Substitutions in a nanobody against probable cytosolic oligopeptidase A

The target, probable cytosolic oligopeptidase A from fabids: MATVVDEFNPLLQDFEFPPFDVVEHKHVRPGIRALLKNLESDLEELERTVEPSWPKLVEPLEKITDQLAIVWGMINHLKAVKDSPELRAAIEEVQPEKVKFELRLGQSKPIYDAFKAIQESPQWTSLSDAQKRIVESQIKEAVLNGVALDDDKREQFNKIEQVLLYYHFSFERKSSLPSHSSYLFEKDAWLFVCAANNIL

The starting nanobody, numbered sequentially along its chain: QVQLVESGGGLVQPGGSLRLSCAASGFTFGLYLMNWYRQVPGQGLEWVTSISRSGRTYYADSVKGRFTVSRDNPKSTVSLQMNSLKPEDTGVYYCMAWRARPFSPDHWGQGTQVTVSS

Here is the predicted structure of the unmutated complex.
Amino acid sequence: MATVVDEFNPLLQDFEFPPFDVVEHKHVRPGIRALLKNLESDLEELERTVEPSWPKLVEPLEKITDQLAIVWGMINHLKAVKDSPELRAAIEEVQPEKVKFELRLGQSKPIYDAFKAIQESPQWTSLSDAQKRIVESQIKEAVLNGVALDDDKREQFNKIEQVLLYYHFSFERKSSLPSHSSYLFEKDAWLFVCAANNIL
Amino acid sequence: QVQLVESGGGLVQPGGSLRLSCAASGFTFGLYLMNWYRQVPGQGLEWVTSISRSGRTYYADSVKGRFTVSRDNPKSTVSLQMNSLKPEDTGVYYCMAWRARPFSPDHWGQGTQVTVSS
């Protein structure tokens, strides 16, 4: 890492403390980029070592996704208390990079295959109902996120996803009705249909 | 209809305990990272704790060792046991549900008041 100053970046600390009073807009770009680089490395290692079992698949995958969720939540918290044009600009710059990682994660063939293997194994009958729902959801979401697409179609799907998230990000207000959330969850089914039919 | 409803708040003396509960409906609870945030009036939200789908827990330094988060997936509830309460723990406590995927909105409850005062 090229460091101009030995400056502490609170977004890169262990997630034992979210010191929001020391996080500033200047930490967002380098912190998120370093986090995403670390998580990409963790995901690559998981893909190489994954086995179709709860401790070797689900637990390490959740560590990756939890870290992203908590750090991104800290940024949203900072926006609520110390909002500024500089902070908004930093978030807008790195959000496509975060989405690119989330798409990469959701489209991982080795992870998808490992979940399928759990479902097709004798171990399936010993999983709790909650565990079965997690496995079923992971498989369904991977298909909806285009895990089965070839490289060209997957790239088109990812471009569509970035456009839809840009429009969603641009609408900062949500309806007070819970049906607004159900519209957002239906997007996954629509994006799958678009990708399967080469619609742009 | 997505709904998160917090309960269990109240007035308690310093050193006391409270147990908060959050009942969830309208979404597949077991797929979500569950979170507690708190807000002091006139200030923003402070992250307190999170619990993953599989039960891994995360705590802010200010509450570590005093607070315990847990979840019951069959009942779609998350709970927060708060011990050794301090006046600085006073605030409105919000339950929040989140999952790491594109275009996934966070779901928030309406909050429950916790007041730690002698």
């Amino acid at each position: 890492m090229a460091t101009v100053v030995d400056e502490f970046n609170p977004l890169l600390q262990d997630f034992e403390f979210p010191p929001f009073d020391v996080v500033e807009h200047k930490h967002v770009r380098p912190g998120i980029r370093a986090l995403l680089k670390n998580l990409e490395s963790d995901l690559e290692e998981l893909e190489r070592t994954v086995e179709p079992s709860w401790p070797k698949l689900v637990e390490p995958l959740e560590k990756i996704t939890d870290q992203l969720a908590i750090v991104w939540g800290m940024i949203n918290h900072l926006k609520a208390v110390k909002d500024s044009p500089e902070l908004r600009a930093a978030i807008e710059e790195v959000q496509p990079e975060k989405v690119k990682f989330e798409l990469r994660l959701g489209q991982s063939k080795p992870i998808y295959d490992a979940f399928k293997a759990i479902q097709e194994s004798p171990q399936w009958t010993s999983l709790s109902d909650a565990q079965k729902r997690i496995v079923e959801s992971q498989i369904k979401e991977a298909v909806l996120n285009g895990v089965a697409l070839d490289d060209d179609k997957r790239e088109q799907f990812n471009k569509i996803e970035q456009v839809l998230l840009y429009y969603h990000f641009s609408f900062e207000r949500k309806s007070s009705l819970p049906s607004h959330s159900s519209y957002l969850f239906e997007k996954d089914a629509w994006l799958f249909v678009c990708a399967a039919n080469n619609i742009l | 209809q997505v709904q998160l409803v917090e309960s269990g708040g109240g007035l308690v003396q310093p050193g006391g305990s409270l147990r908060l509960s959050c009942a969830a409906s309208g979404f597949t609870f077991g797929l979500y990272l569950m979170n507690w945030y708190r807000q002091v009036p006139g200030q923003g939200l402070e992250w307190v704790t999170s619990i993953s789908r599989s039960g891994r827990t995360y705590y802010a330094d200010s509450v570590k060792g005093r607070f315990t988060v847990s979840r019951d997936n069959p009942k779609s509830t998350v709970s927060l046991q708060m011990n050794s309460l301090k006046p600085e723990d006073t605030g409105v406590y919000y339950c929040m549900a989140w999952r790491a995927r594109p275009f996934s909105p966070d779901h928030w409850g309406q909050g429950t008041q916790v007041t730690v005062s002698s």

All structures and outcomes here are computed predictions, and none comes from an assay.

1. What does leucine in place of Pro102 do in the nanobody's CDR3? The modelled interface deteriorates, so the starting design remains the template, the best design so far. Proline rests against the target's Glu102 and Leu103, whereas the variant has no reliable placement. The rigid ring may help shape the loop.

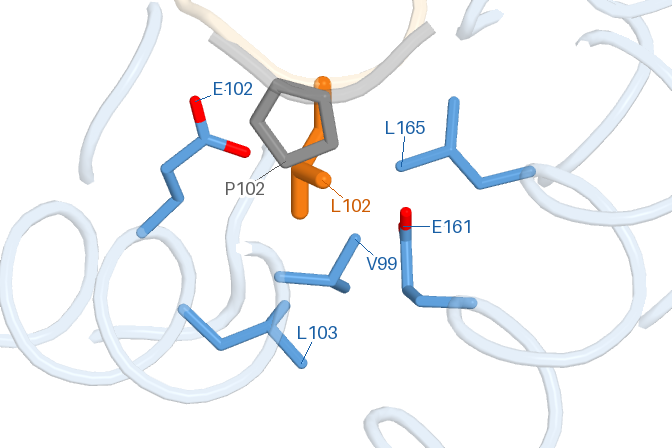
Leucine in place of Pro102 near target Glu102 and Leu103, with old side chains gray, new ones orange and target residues blue in all close-ups. Throughout, dashed lines are the polar contacts of just the one model drawn; only those that persist from model to model count as bonds in the text.

2. What follows from glutamine in place of Thr28 and serine in place of Gly30 in CDR1, with serine in place of Pro105 and leucine in place of His107 in CDR3? The modelled interface improves, and this variant becomes the template. Ser30 meets target Ala130, where glycine only grazed Ile134, and Ser105 gains a light contact with target Tyr183. Gln28 and Leu107 make no lasting contact. Framework Asp61 leaves the like-charged target Glu16, although Lys64 loses its salt bridge there. No single substitution can take the credit.

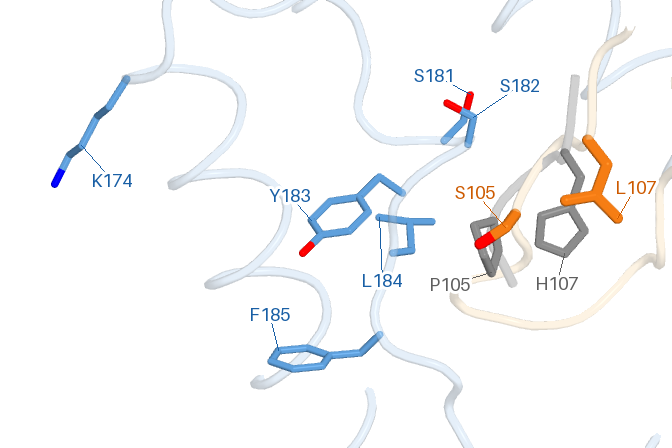
Serine in place of Pro105 and leucine in place of His107, with target Ser182, Tyr183 and Leu184.

3. How does valine in place of Ser50 fare in CDR2? The modelled interface deteriorates sharply. Serine sits against target Ile70, which might seem to invite a hydrophobic partner, yet the variant cannot be placed with confidence. A branched side chain may not fit.

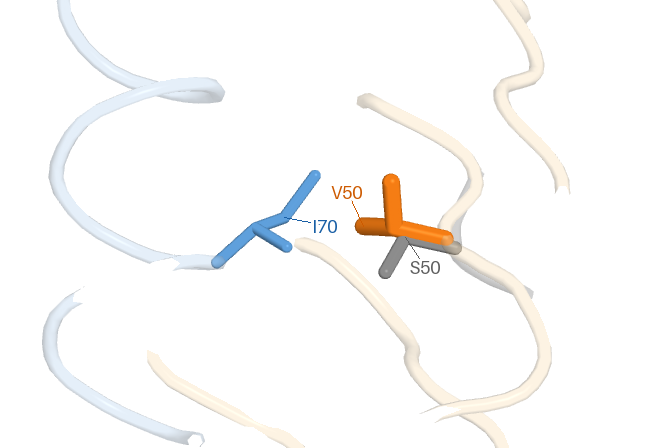
Valine in place of Ser50, laid onto the template's pose beside target Ile70.

4. What about lysine in place of both Ser52 and Arg56 in CDR2, with alanine in place of Ser104 and glutamate in place of Asp106 in CDR3? The modelled interface deteriorates greatly, leaving no dependable pose. In the template, Ser52 brushes target Glu62 and Asp66, Asp106 brushes target His77, and Ser104 is free. Lysine keeps Arg56's positive charge beside target Lys63 and could crowd position 52, but the cause is not isolated.

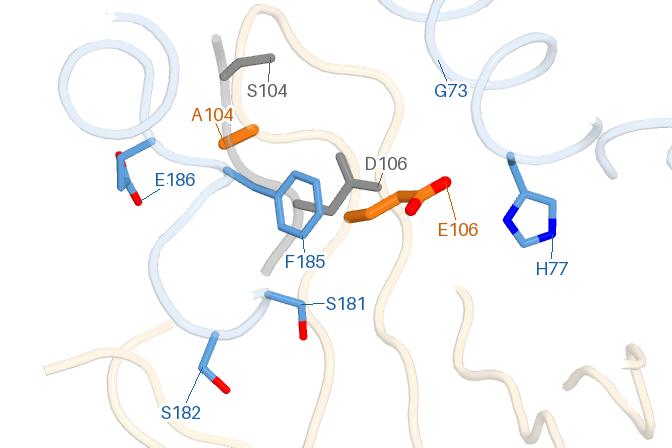
Glutamate in place of Asp106 and alanine in place of Ser104, with target His77 and Phe185.

5. What comes of phenylalanine in place of CDR1's Leu33, serine in place of CDR2's Arg53, and arginine in place of both Ser50 and Asp106? The modelled interface deteriorates severely, and the binder's position becomes uncertain. Arg53's salt bridge to target Glu62 is forfeited, while both Leu33 and Ser50 grow bulkier beside target Ile70. Lost charge pairing and crowding are both plausible causes.

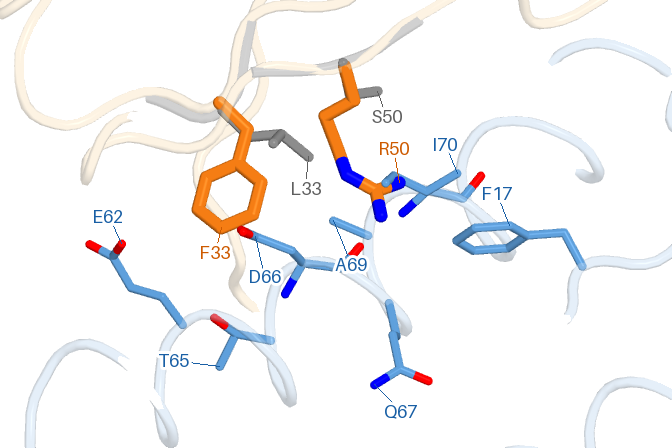
Phenylalanine in place of Leu33 and arginine in place of Ser50, laid onto the template's pose near target Asp66, Ala69 and Ile70.

6. What happens with isoleucine in place of both Gln28 and Ser30, leucine in place of Arg56, and proline in place of Ser105? Again the modelled interface deteriorates sharply. In the template, Gln28 is free, while Ser30, Arg56 and Ser105 touch target Ala130, Lys63 and Tyr183, respectively. The variant has no trustworthy pose, and these contacts do not reveal why.

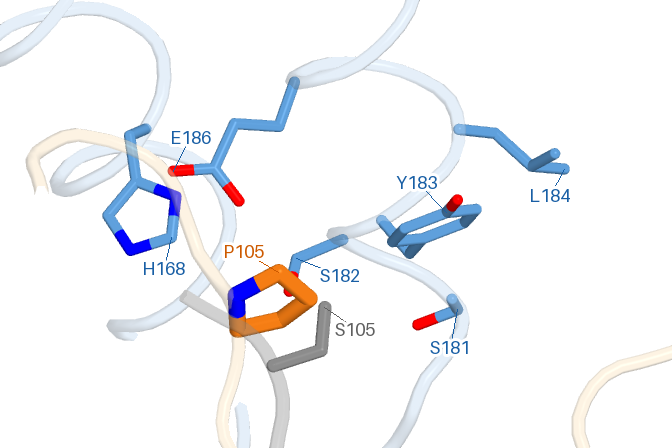
Proline in place of Ser105, with target Ser182, Tyr183 and Leu184.

7. What is the effect of phenylalanine in place of Tyr58 in CDR2? The modelled interface deteriorates by a wide margin, with no convincing placement. Tyrosine lies against target Asp66 and Ile70 and hydrogen bonds to Asp66. Since phenylalanine lacks only the hydroxyl, that bond is probably important.

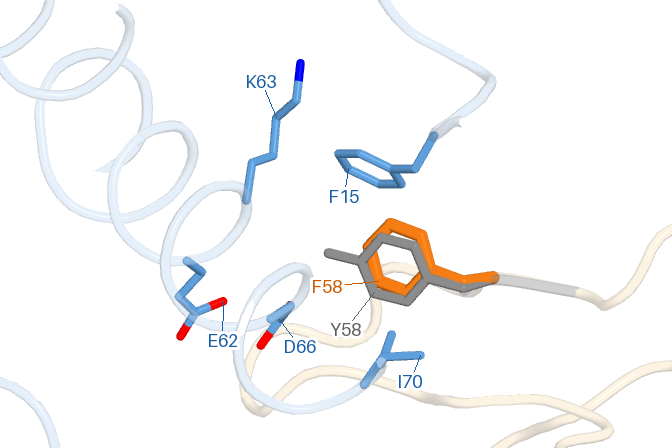
Phenylalanine in place of Tyr58, laid onto the template's pose by target Asp66 and Ile70.

8. How does a variant fare with arginine in place of Ser30, isoleucine in place of Leu33, leucine in place of CDR3's Trp98 and aspartate in place of Ser104? Its modelled interface deteriorates greatly, and no reliable pose emerges. In the template, Ser30 meets target Ala130, Leu33 skims the helix around target Ala69, Trp98 covers Ala69 and Trp72, and Ser104 is free. Arg30 might be repelled by target Arg133, though the substitutions cannot be separated.

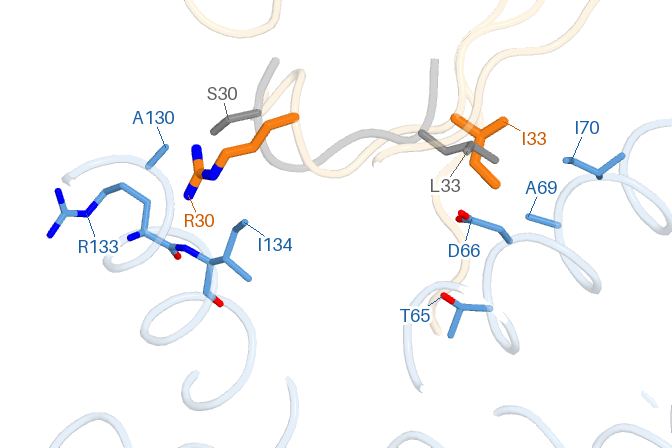
Arginine in place of Ser30 and isoleucine in place of Leu33, with target Ala69, Ala130 and Arg133.

9. What does tyrosine in place of Ser54 do in CDR2? The modelled interface deteriorates severely. Serine holds target Glu62 through side-chain and backbone hydrogen bonds, whereas the variant finds no settled position. Tyrosine's hydroxyl, at the far end of a large ring, probably cannot reproduce that close geometry.

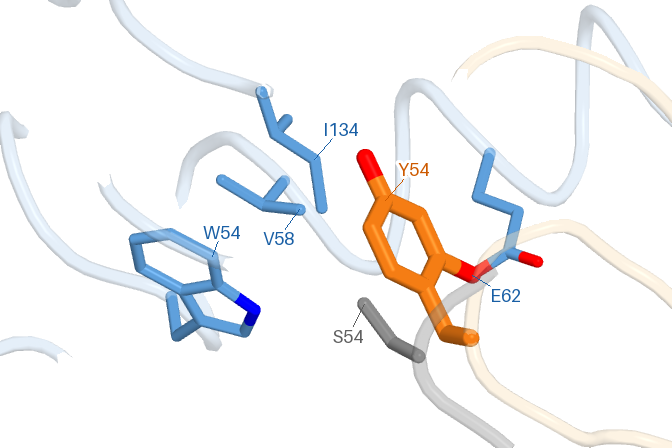
Tyrosine in place of Ser54, with target Trp54 and Glu62.

10. What happens with leucine in place of Arg56 alone? The modelled interface improves, making this variant the template. Leucine keeps arginine's contact with target Lys63 without putting a positive charge beside it, which probably relieves repulsion. The same substitution appears in variant 6, so its companions there likely caused that decline.

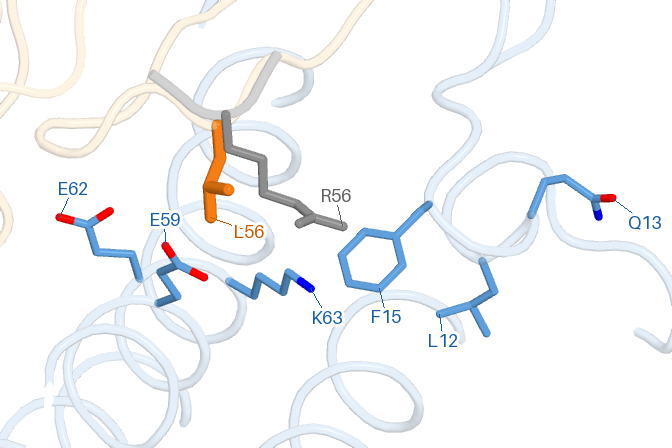
Leucine in place of Arg56, with target Glu62 and Lys63.

11. What follows from threonine in place of Leu33, leucine in place of Tyr58, valine in place of Ser104 and glycine in place of Ser105? The modelled interface deteriorates sharply, with no credible placement. In the template, Leu33 leans on target Asp66, and both serines graze target His168. Tyr58 contacts target Phe17 and Ile70 and bonds to Asp66. Losing its hydroxyl could be enough, as variant 7 suggests.

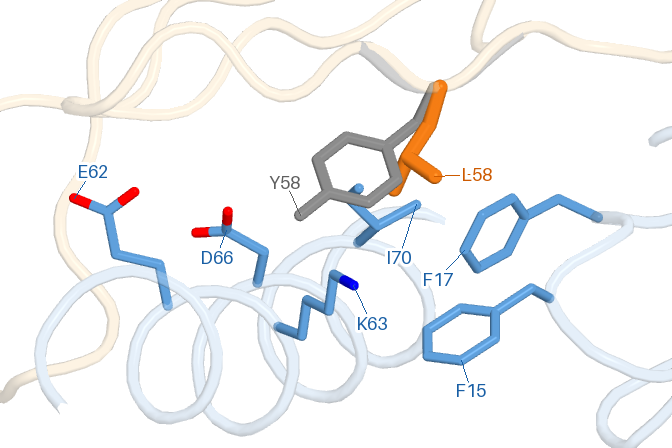
Leucine in place of Tyr58, laid onto the template's pose near target Phe17, Asp66 and Ile70.

12. What about phenylalanine in place of Leu33 together with, in CDR3, phenylalanine in place of Met96, leucine in place of Arg99 and tyrosine in place of Phe103? The modelled interface deteriorates greatly, and the pose is left uncertain. Met96 has no lasting contact to lose, but leucine cannot replace Arg99's hydrogen bond to target Ser137 or its salt bridge to Glu141. Tyrosine also brings a hydroxyl to Phe103's largely hydrophobic site among target Leu164, Phe185, Lys187 and Trp190. Either could contribute, as could extra bulk beside target Asp66 at position 33.

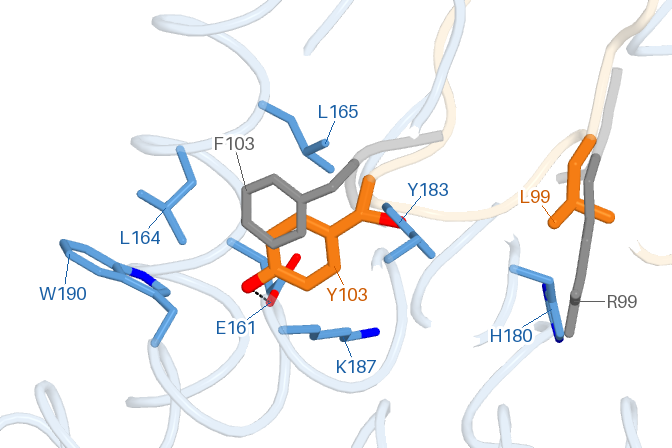
Tyrosine in place of Phe103 and leucine in place of Arg99, with target Leu164, Lys187 and Trp190.

13. What results from glycine in place of Ser30, arginine in place of Leu56, alanine in place of CDR3's Arg101 and proline in place of Ser105? The modelled interface deteriorates. Ala101 only brushes target Glu102, giving up arginine's salt bridge to Glu141. Gly30 loses serine's contact with target Ala130 and hydrogen bond to Arg133. Arg56 still meets target Lys63, and Pro105 settles against target Ser182. Elsewhere, Trp98 regains target Trp72, but Leu31, Leu33 and Ser54 each lose packing. The lost polar bonds are likely contributors.

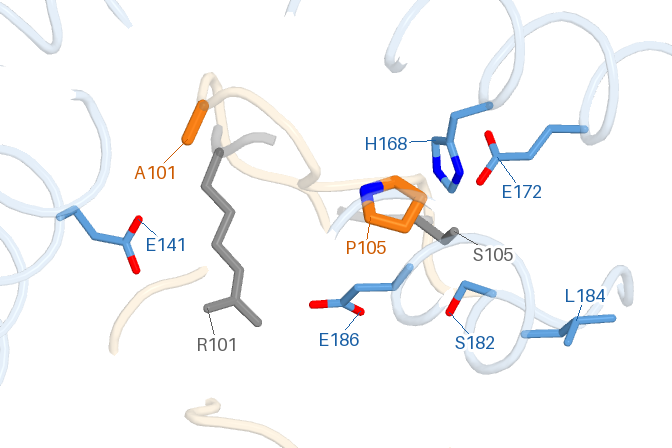
Proline in place of Ser105 and alanine in place of Arg101, with target Glu141 and Ser182.

14. How does aspartate in place of Ser52 fare? The modelled interface deteriorates severely, leaving no dependable pose. In this template, serine hydrogen bonds to target Glu62, which aspartate would likely repel. Lysine here also accompanies a decline in variant 4, so a small, neutral donor may suit the site best.

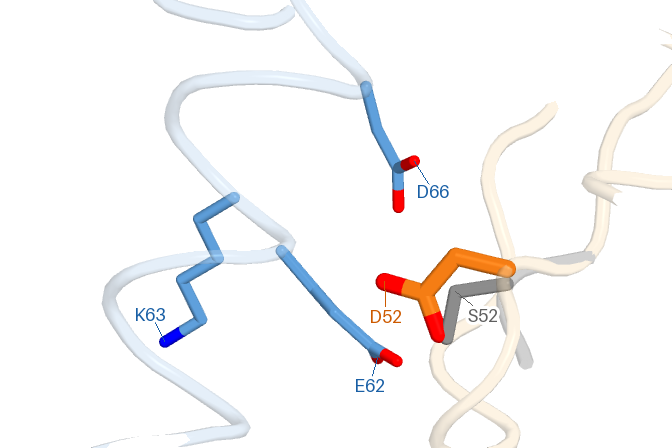
Aspartate in place of Ser52, laid onto the template's pose by target Glu62 and Asp66.

15. What does threonine in place of Trp98 do? The modelled interface improves, and the variant becomes the template. Tryptophan rests on target Ala69, while threonine makes no lasting contact. The binder's Ala100 takes over at Ala69 and Ser105 reaches target His180, although Leu33 loses target Asp66 and Phe103 loses Trp190. Removing the ring may let CDR3 settle differently; the smaller leucine in variant 8 came with other substitutions, so it does not test this idea.

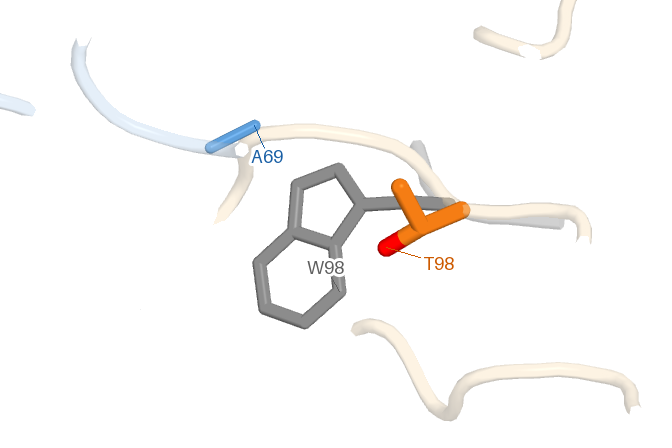
Threonine in place of Trp98, with target Ala69.

16. What is the effect of threonine in place of Ser30? The modelled interface is essentially unchanged, so the template keeps serine. Both residues lie against target Ala130, and the added methyl group appears to make little difference.

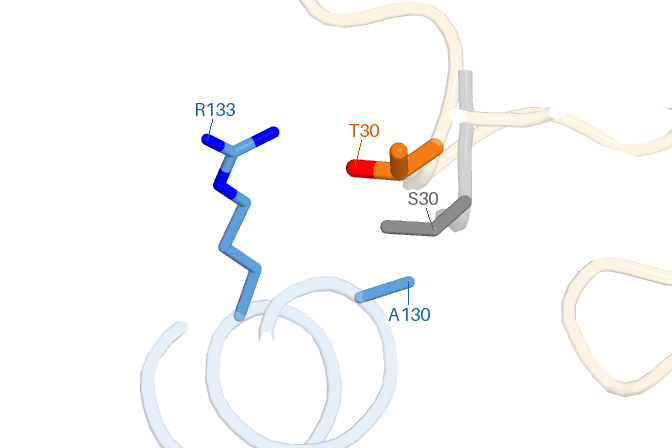
Threonine in place of Ser30, with target Ala130 and Arg133.

Variant 15 is the best overall, with a confidently modelled interface that improves greatly on the start. It carries Gln28, Ser30, Leu56, Thr98, Ser105 and Leu107.

Its sequence: QVQLVESGGGLVQPGGSLRLSCAASGFQFSLYLMNWYRQVPGQGLEWVTSISRSGLTYYADSVKGRFTVSRDNPKSTVSLQMNSLKPEDTGVYYCMATRARPFSSDLWGQGTQVTVSS

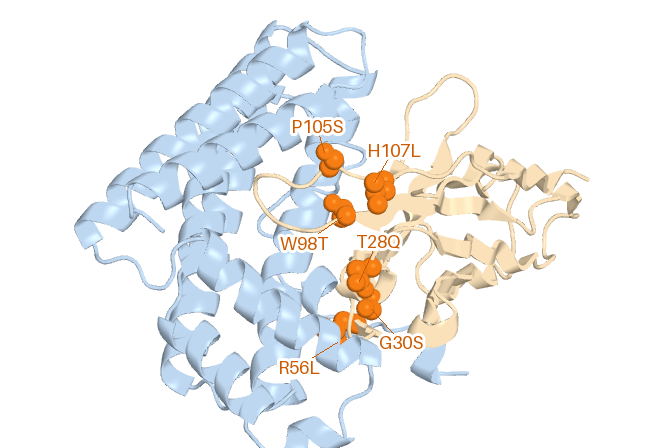
The final complex, with the target pale blue, the binder pale orange and side chains that differ from the start as orange spheres.

For this target, the predictions favor polar partners for its acidic residues. The binder's Ser52, Arg53 and Ser54 surround target Glu62, Tyr58 offers a hydroxyl to Asp66, and Arg99 and Arg101 pair with Glu141. Beside target Lys63, neutral leucine is preferred to arginine at position 56.

Packing comes from the binder's Leu31 at target Ile134, Pro102 and Phe103 around Leu165, and framework Tyr37, Leu45 and Trp47 along the helix from Ile70 to His77, though of these only Pro102 is tested alone. The predictions favor serine at binder position 50, serine or threonine at 30, and threonine over tryptophan at 98. They argue against valine at 50, negative charge at 52, a large ring at 54, losing Tyr58's hydroxyl and exchanging Pro102 for leucine.